Client: The site on our target, bovine NFATC1 (nuclear factor of activated T-cells, cytoplasmic 1), mixes acidic, basic and nonpolar side chains across strands and loops. How can an antibody Fv cover it while compensating polar groups for the water they lose?

The target sequence: PSLPALDWQLPSHSGPYELRIEVQPKSHHRAHYETEGSRGAVKASAGGHPSVQLHGYVESEPLTLQLFIGTADDRLLRPHAFYQVHRITGKTVSTASHEAVVCSTKVLEIPLLPENNMRATIDCAGILKLRNSDIELRKGETDIGRKNTRVRLVFRVHIPQPNGRTLSLQVASNPIECSQRSA

The starting Fv: VH: QVQLQESGPGLVKPSETLSLTCTVSGGSISRYYVHWVRQAPGKGLEWLGVIYYSGSTDYNTPFTSRLTISVDTSKNQFSLKLSSVTAADTAVYYCARGYRYDWSGYFDYWGQGTLVTVSS VL: EIVLTQSPDFQSVTPKEKVTITCRASQSIGSSIHWYQQKPDQSPKLLIKYASQSFSGIPSRFSGSGSGTDFTLTINSLEAEDAATYYCHQSSSLPYTFGQGTKLEIK

In silico complex, binder last:
């Protein structure tokens, strides 16, 4: 039972369902290298954290929201070669999460609960900058990661259907600039 | 038919590491969430932490520096290690299964529990 | 973290009577509350999940209700075997927490 590859283009709306980012992330988030301390979770512009909601789902079963770091290229959305999601834990994080790896891309799994109207607050996600030596370049990609510093948060949900098939939705956030701002 | 059973030493000296194993029988541990819960004598239940099918963990705040939960899929076993124990860590320790593949937060199967006494 | 406060802490009851145990959460948890029964020297046993959903094999005299912050476990027509300590448990946010327990004894 295979789910769509992370570089497949998926709609945000299908039938009665829509996956929406209700609160967008700030346009800037300084990412960290693995050897640095975490820069904390991605935040929203007005304070707080991004939020995502699945509309139109009326069943009683929880679902899993997936999150990965994608490219900011409007023409093609795919896993970012130079940034990965990083799981944030601690006493200030109330949202459960866990990491998985899909084809070398870290994916954060987050509950969508009917009792919370299928809405999740994304207080558990940071952004990790990969070192050039740790990057597996795809065919045709260049090693210019220092200039490719814009990302999007990409959210997916997979909804089981009565016919045994799975309906998959995806939505990407506004771009986030991950380089350090000029002083 | 799915059964969980805790095992490990019943007596641990102060400052040492408490080490327990939860063995799952009657099914595969892939896609299961396993929680650890303890109960001091005469007291209520205290959630310690969880390990997800991915290997990720979450720990209750007081234990984040001392607790490690892990899984060995080849042995159908989950492990708990709690370092630097004191008499306050004397309790019955339970492993409990979260409902299969989803984020259901209730514990449908519990082990029988094992008493660990911390005493010199 | 979310504190769950049960009432009463202890109750001595007569067989065939109706028993009501309450659990109050310090903030809204929707319906993410679960009830367990623990008899002496035994591990807890799930009775009710998600406030009102009976777990498989649980006698119909056990029922649950509530949403938000106020929840109730009801035992209609208590039986002698129901003497136990009862715990509520929230799964709305980490860390998961339990109520302090309600001990029922039979007169």
């Amino acid at each position: 039972p295979s789910l769509p590859a992370l570089d497949w283009q998926l709609p945000s709306h299908s039938g009665p369902y829509e996956l929406r980012i209700e609160v967008q992330p700030k346009s800037h988030h300084r990412a960290h290298y693995e050897t640095e301390g975490s820069r904390g979770a991605v935040k929203a512009s007005a304070g707080g954290h991004p939020s995502v909601q699945l509309h139109g789902y009326v069943e009683s079963e929880p679902l899993t929201l997936q999150l990965f770091i994608g490219t900011a290229d409007d023409r093609l959305l795919r896993p970012h070669a130079f940034y990965q999601v990083h799981r944030i834990t601690g006493k200030t994080v109330s949202t459960a999460s866990h990491e998985a790896v899909v084809c070398s891309t870290k994916v954060l799994e987050i509950p969508l609960l009917p009792e919370n109207n299928m809405r999740a607050t994304i207080d558990c996600a940071g952004i990790l900058k990969l070192r050039n030596s740790d990057i597996e370049l795809r065919k045709g990609e260049t090693d210019i990661g220092r200039k490719n510093t814009r990302v999007r948060l990409v959210f997916r949900v997979h909804i089981p259907q009565p016919n045994g098939r799975t309906l998959s939705l995806q939505v990407a956030s506004n771009p986030i600039e991950c380089s350090q701002r000029s002083a | 038919q799915v059964q969980l059973q805790e095992s490990g030493p019943g007596l641990v000296k102060p400052s040492e590491t408490l080490s327990l194993t939860c063995t799952v029988s009657g099914g595969s541990i892939s896609r299961y969430y396993v929680h650890w819960v303890r109960q001091a004598p005469g007291k209520g239940l205290e959630w310690l932490g969880v390990i997800y099918y991915s290997g990720s963990t979450d720990y209750n705040t007081p234990f984040t520096s001392r607790l490690t939960i892990s899984v060995d899929t080849s042995k159908n076993q989950f492990s708990l290690k709690l370092s630097s124990v004191t008499a306050a860590d004397t309790a019955v320790y339970y492993c409990a299964r979260g409902y299969r593949y989803d984020w259901s937060g209730y514990f449908d199967y519990w082990g029988q529990g094992t008493l660990v006494t911390v005493s010199s | 973290e979310i504190v769950l406060t049960q009432s009463p802490d202890f109750q001595s009851v007569t067989p065939k009577e109706k028993v009501t145990i309450t659990c109050r959460a310090s903030q809204s948890i929707g319906s993410s509350i679960h009830w367990y029964q623990q008899k002496p020297d035994q591990s807890p046993k799930l009775l009710i999940k998600y406030a009102s959903q009976s777990f498989s094999g649980i006698p119909s005299r056990f029922s649950g209700s509530g949403s938000g912050t106020d929840f109730t476990l009801t035992i209609n027509s208590l039986e002698a075997e129901d003497a136990a300590t009862y715990y509520c448990h929230q799964s709305s946010s980490l860390p998961y927490t339990f109520g302090q327990g309600t001990k029922l004894e039979i007169k």

Consultant: Every structure and outcome here is a computed prediction, not a measurement. H: and L: mark the binder's heavy and light chains, target residues have no prefix, and numbering runs sequentially along each chain. Each variant is compared with the parent, the best design so far. The starting Fv has no reliable placement on the target.

Client: What is the binding consequence of H:R31S in CDR-H1 with H:Y101T in CDR-H3?

Consultant: None, by prediction. Two large side chains become small hydroxyl-bearing ones and a positive charge goes, but the Fv still has no dependable pose. Although it fares just as poorly, this variant becomes the parent, so both replacements carry forward.

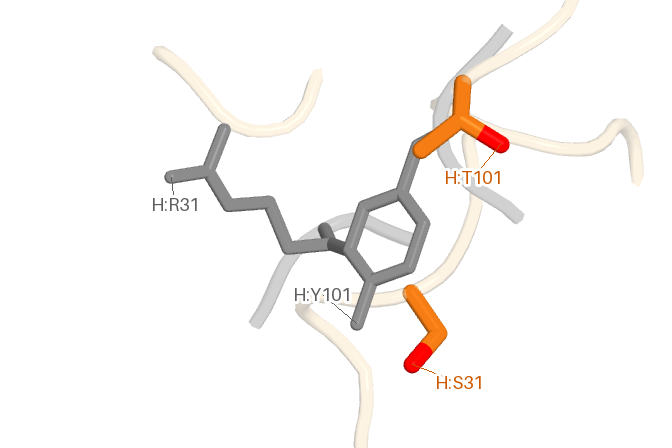
H:Y101T and H:R31S, with old side chains gray and new ones orange; target residues, blue in close-ups, are too distant to be drawn here. Dashes in these pictures mark polar contacts in a single prediction; a bond that most other predictions lack is treated as absent in the text.

Client: What happens to binding with H:T101Y and H:S104T?

Consultant: It is predicted to stay put. CDR-H3 regains its aromatic ring and adds a methyl group nearby, but the placement remains too uncertain to assign contacts. The parent stays.

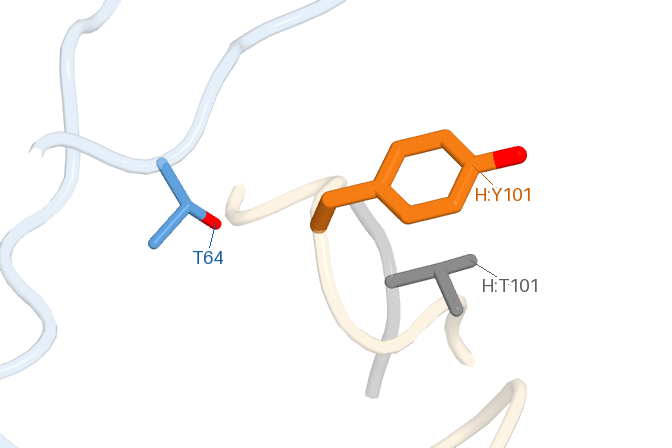
H:T101Y, shown with target T64.

Client: Tighter or looser binding after H:T101Y with L:S32R?

Consultant: Neither, really, as modelled. The tyrosine now comes with a long, positive side chain in CDR-L1. Neither variant nor parent settles convincingly on the target, and the pair is not kept.

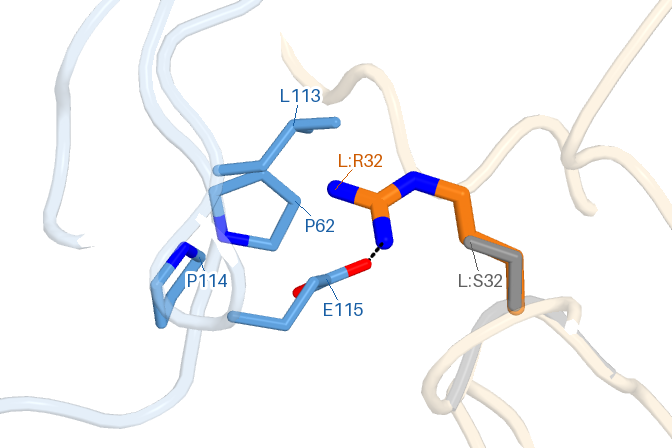
L:S32R near target P62, L113, P114 and E115, with the old binder laid onto the new pose.

Client: Would H:T101Y with L:S91Y make a stronger or a weaker candidate?

Consultant: Neither; the prediction seems equally poor. Tyrosines in CDR-H3 and CDR-L3 offer more aromatic surface, yet no credible interface forms. The parent is unchanged.

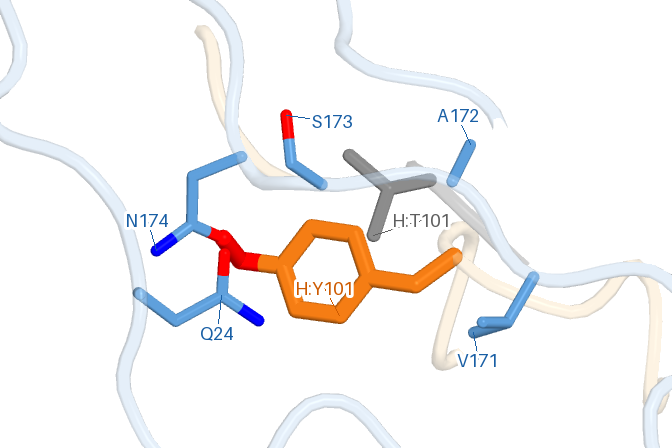
H:T101Y near target Q24, V171, A172, S173 and N174, with the old binder superimposed on the new pose.

Client: Give me a verdict on the effect of H:V50W with H:T101Y.

Consultant: None, computationally. A bulky indole replaces a small branched side chain in CDR-H2, alongside the restored tyrosine. There are still no trustworthy contacts to interpret, and the parent stays.

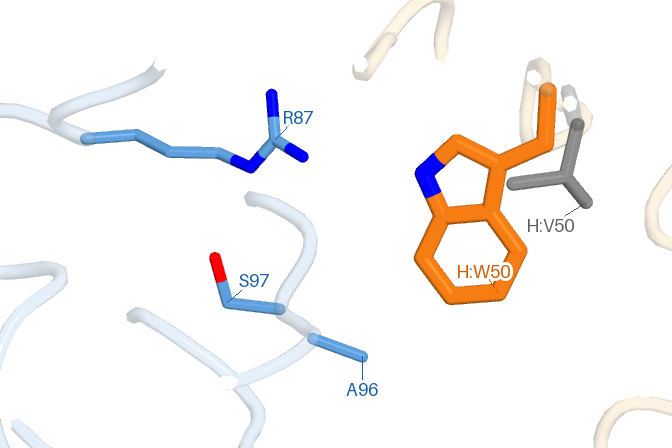
H:V50W, shown with target R87, A96 and S97.

Client: What happens to binding in the H:S56D variant?

Consultant: It is predicted to go up, by a lot. With serine at this CDR-H2 position the Fv has no reliable pose; with aspartate it has one. H:D56 rests against R87 and H98 and hydrogen-bonds to the backbone of E99. A carboxylate plausibly suits the positive charge of R87 and helps fix the loop in place. The negative side chain of E99 is also close, but any repulsion appears to be outweighed. This single replacement earns the credit, and the variant becomes the parent.

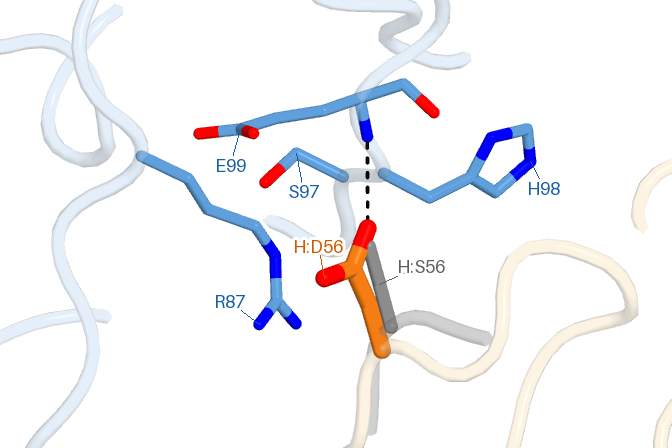
H:S56D, shown with target R87, S97, H98 and E99.

Client: Tighter or looser after H:D56S, H:T101Y and L:Y96W?

Consultant: Much looser, the prediction says. In the parent, H:D56 engages R87, H98 and E99, H:T101 only grazes P62, and L:Y96 in CDR-L3 has no consistent partner. The variant loses its defined pose and is dropped. Removing the aspartate could be enough to explain that, so we learn little about the two larger rings.

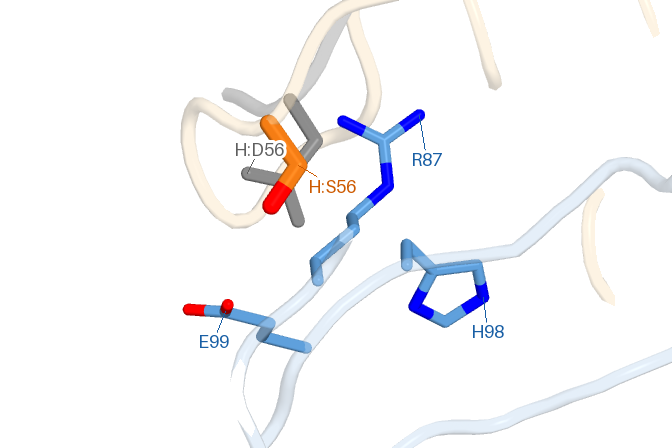
H:D56S, shown with target R87, H98 and E99.

Client: Would H:D56S, H:T101Y and L:Y50R give a stronger or a weaker candidate?

Consultant: Far weaker, it seems from the prediction. Besides the two heavy-chain reversions, this replaces a CDR-L2 ring that lies against E115. Arginine could in principle pair with that glutamate, but no dependable placement survives. Its own effect cannot be separated here, and the parent stands.

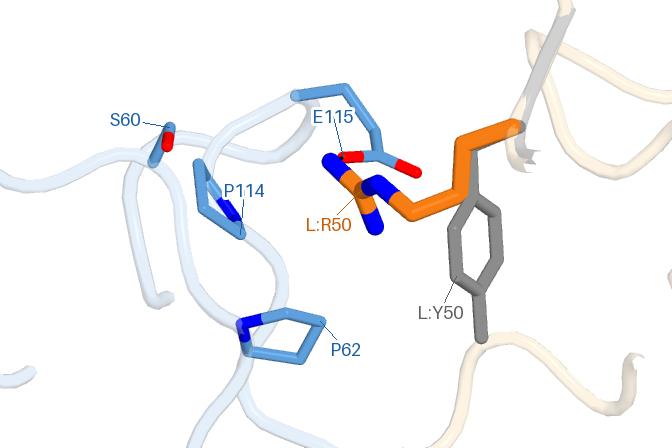
L:Y50R near target S60, P62, P114 and E115, with the old binder laid onto the new pose.

Client: What follows from H:D56S, H:T101Y and L:G30Y?

Consultant: Decline, and a large one as computed. L:G30 in CDR-L1 makes no lasting contact in the parent, and a tyrosine there does not rescue an Fv that again lacks the aspartate beside R87 and H98. The pose becomes uncertain, and none of these replacements is kept.

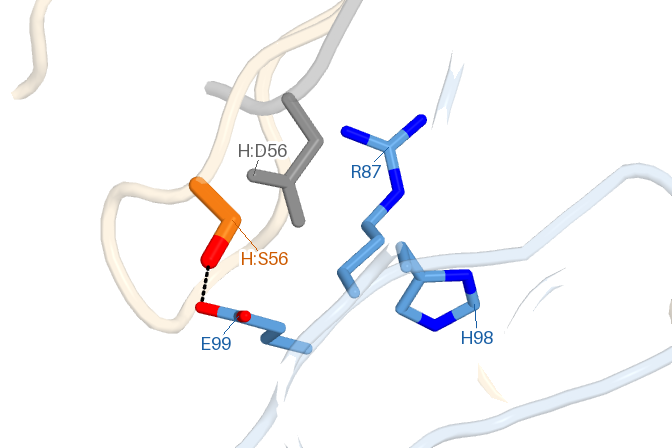
H:D56S, with R87, H98 and E99 drawn on the target.

Client: What happens to binding with L:S32N and L:S91Y?

Consultant: It likely goes up, according to the prediction. L:S32 already hydrogen-bonds to E115; asparagine keeps that bond and also packs against the glutamate, perhaps because its amide reaches farther. Position L:91 has no steady contact as either serine or tyrosine. Elsewhere, H:W103 gains packing against P62. The asparagine is the more visible explanation, but the tyrosine could help shape neighbouring loops, so neither gets sole credit. Both enter the new parent.

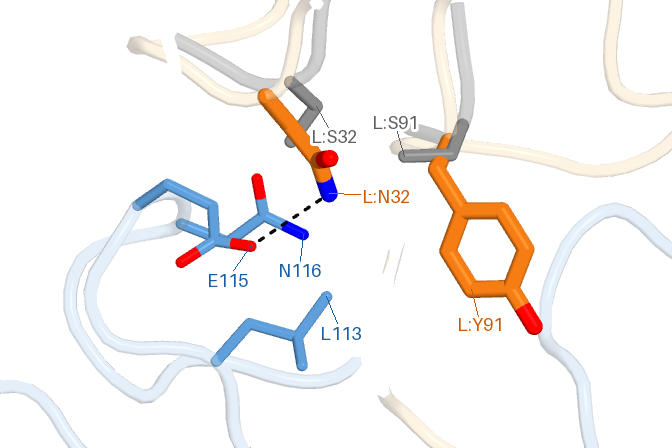
L:S32N and L:S91Y, shown with target L113, E115 and N116.

Client: Tighter or looser after H:S104R?

Consultant: Looser, as modelled. This CDR-H3 serine has no regular partner, whereas arginine forms a salt bridge with E115, hydrogen-bonds to the S60 backbone and lies against P62, L113, P114 and E115. Meanwhile, CDR-H2 pays a price: H:Y53 and H:S54 lose their packing on H98, and H:Y53 loses its hydrogen bond to E109. My inference is that accommodating arginine shifts the Fv away from contacts worth more than the new ones. The parent stays.

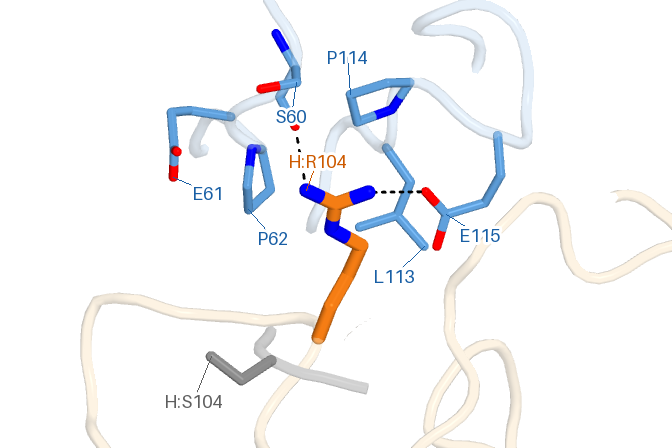
H:S104R, shown with target S60, E61, P62, L113, P114 and E115.

Client: Would H:S104R together with H:G105A be a stronger or a weaker candidate?

Consultant: Neither; its predicted binding seems about equal to the parent's. Arginine again reaches E115, P62 and the S60 backbone, and the same CDR-H2 contacts disappear. Position H:105 has no consistent target contact before or after. This time, though, L:N32 gains a hydrogen bond to N116, and L:Y91 packs against L113 and hydrogen-bonds to E115. Alanine may therefore offset the arginine's cost indirectly, through the light chain's fit. That only breaks even, and the parent is retained.

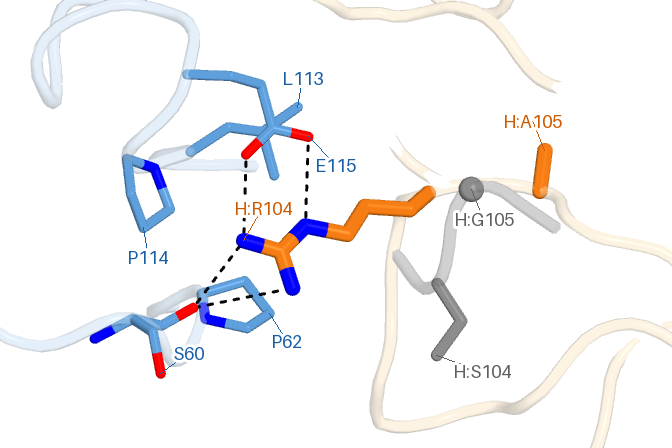
H:S104R and H:G105A, shown with target S60, P62, L113, P114 and E115.

Client: What verdict describes the effect of H:S104R, L:S92Y and L:Y96W?

Consultant: Decline, predicted to be steep. In the parent's CDR-L3, L:S92 just brushes N116 and L:Y96 only skims A96. Enlarging both while adding the arginine leaves no reliable pose. Crowding is possible, but there are no new contacts to show which replacement is responsible. The variant is set aside.

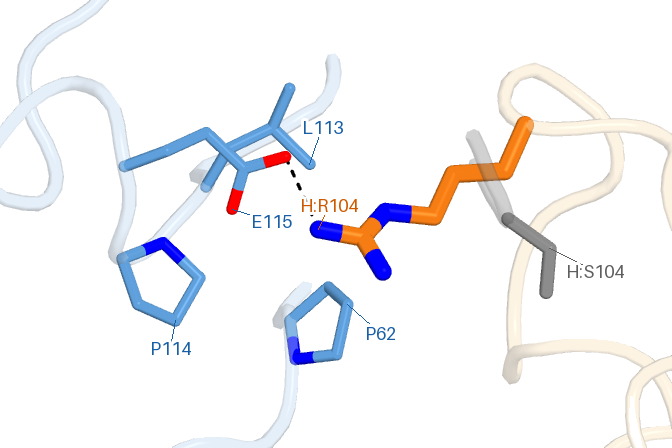
H:S104R, shown with target P62, L113, P114 and E115.

Client: What happens to binding with H:G105A alone?

Consultant: It is expected to go down sharply. The glycine has no steady hold on the target, yet adding a methyl group leaves the Fv without a convincing placement. Contacts do not explain this. Glycine may allow a backbone shape that CDR-H3 needs when serine precedes it, but since alanine helps beside H:R104, any such need depends on context. The parent keeps its glycine.

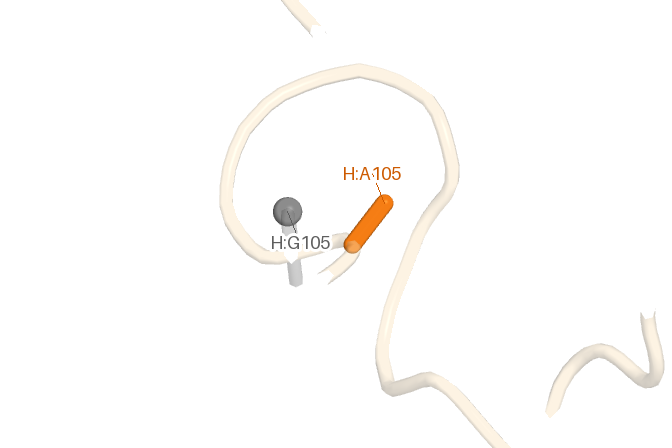
H:G105A, with the old binder laid onto the new pose and no target residue near enough to be drawn.

Client: Tighter or looser after L:Y50R by itself?

Consultant: Far looser, by prediction. The parent's tyrosine rests against E115, and with arginine the defined pose is lost even though H:D56 is present. This suggests that the ring supplies a shape or packing surface that a flexible cation cannot replace, despite the acid nearby. The replacement is not kept.

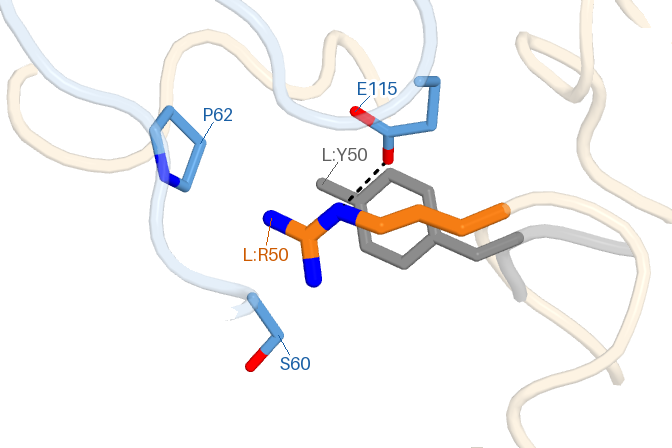
L:Y50R, shown with target S60, P62 and E115.

Client: Which design comes out best overall?

Consultant: The one carrying H:R31S, H:S56D, H:Y101T, L:S32N and L:S91Y. Its predicted binding is far better than the starting Fv's, although confidence in its interface is only moderate.

Its sequence: VH: QVQLQESGPGLVKPSETLSLTCTVSGGSISSYYVHWVRQAPGKGLEWLGVIYYSGDTDYNTPFTSRLTISVDTSKNQFSLKLSSVTAADTAVYYCARGYRTDWSGYFDYWGQGTLVTVSS VL: EIVLTQSPDFQSVTPKEKVTITCRASQSIGSNIHWYQQKPDQSPKLLIKYASQSFSGIPSRFSGSGSGTDFTLTINSLEAEDAATYYCHQYSSLPYTFGQGTKLEIK

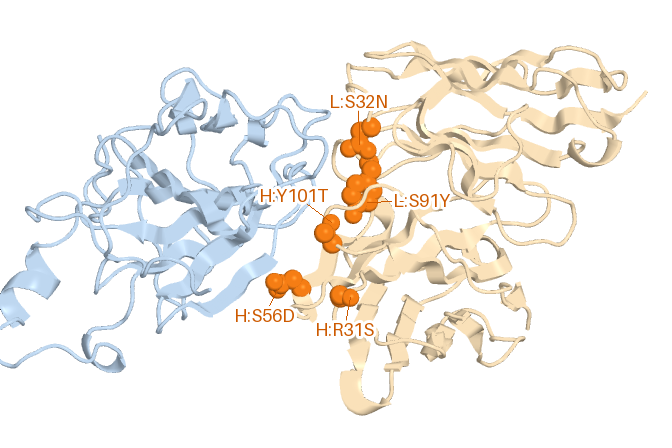
The whole final complex, with the target pale blue, the binder pale orange and side chains that differ from the start as orange spheres.

Client: What does this target want from a binder?

Consultant: The predictions favor an acidic CDR-H2 facing R87. Aspartate at H:56 has the clearest support; beside it, H:D58 forms a salt bridge with R87 and the H:T57 backbone hydrogen-bonds to it. H98 is surrounded by H:Y52, H:Y53, H:S54 and H:D102, with H:Y53 also bonding to E109. The large aromatic H:W103 spans P62, A96, H98, E109, I110 and P111 and hydrogen-bonds to T64. L:S93 and L:L94 meet S94, and H:T61 touches K91. Apart from H:56, these positions are never varied, so their roles rest on the modelled structure alone.

Around E115, the predictions favor neutral partners: tyrosine at L:50, and asparagine at L:32 together with tyrosine at L:91. They argue against placing arginine at L:50 or H:104 merely to match that charge, against replacing H:G105 with alanine on its own, and against enlarging L:92 and L:96 along with H:104. Above all, they favor preserving the CDR-H2 contacts with R87 and H98 over adding new ones elsewhere.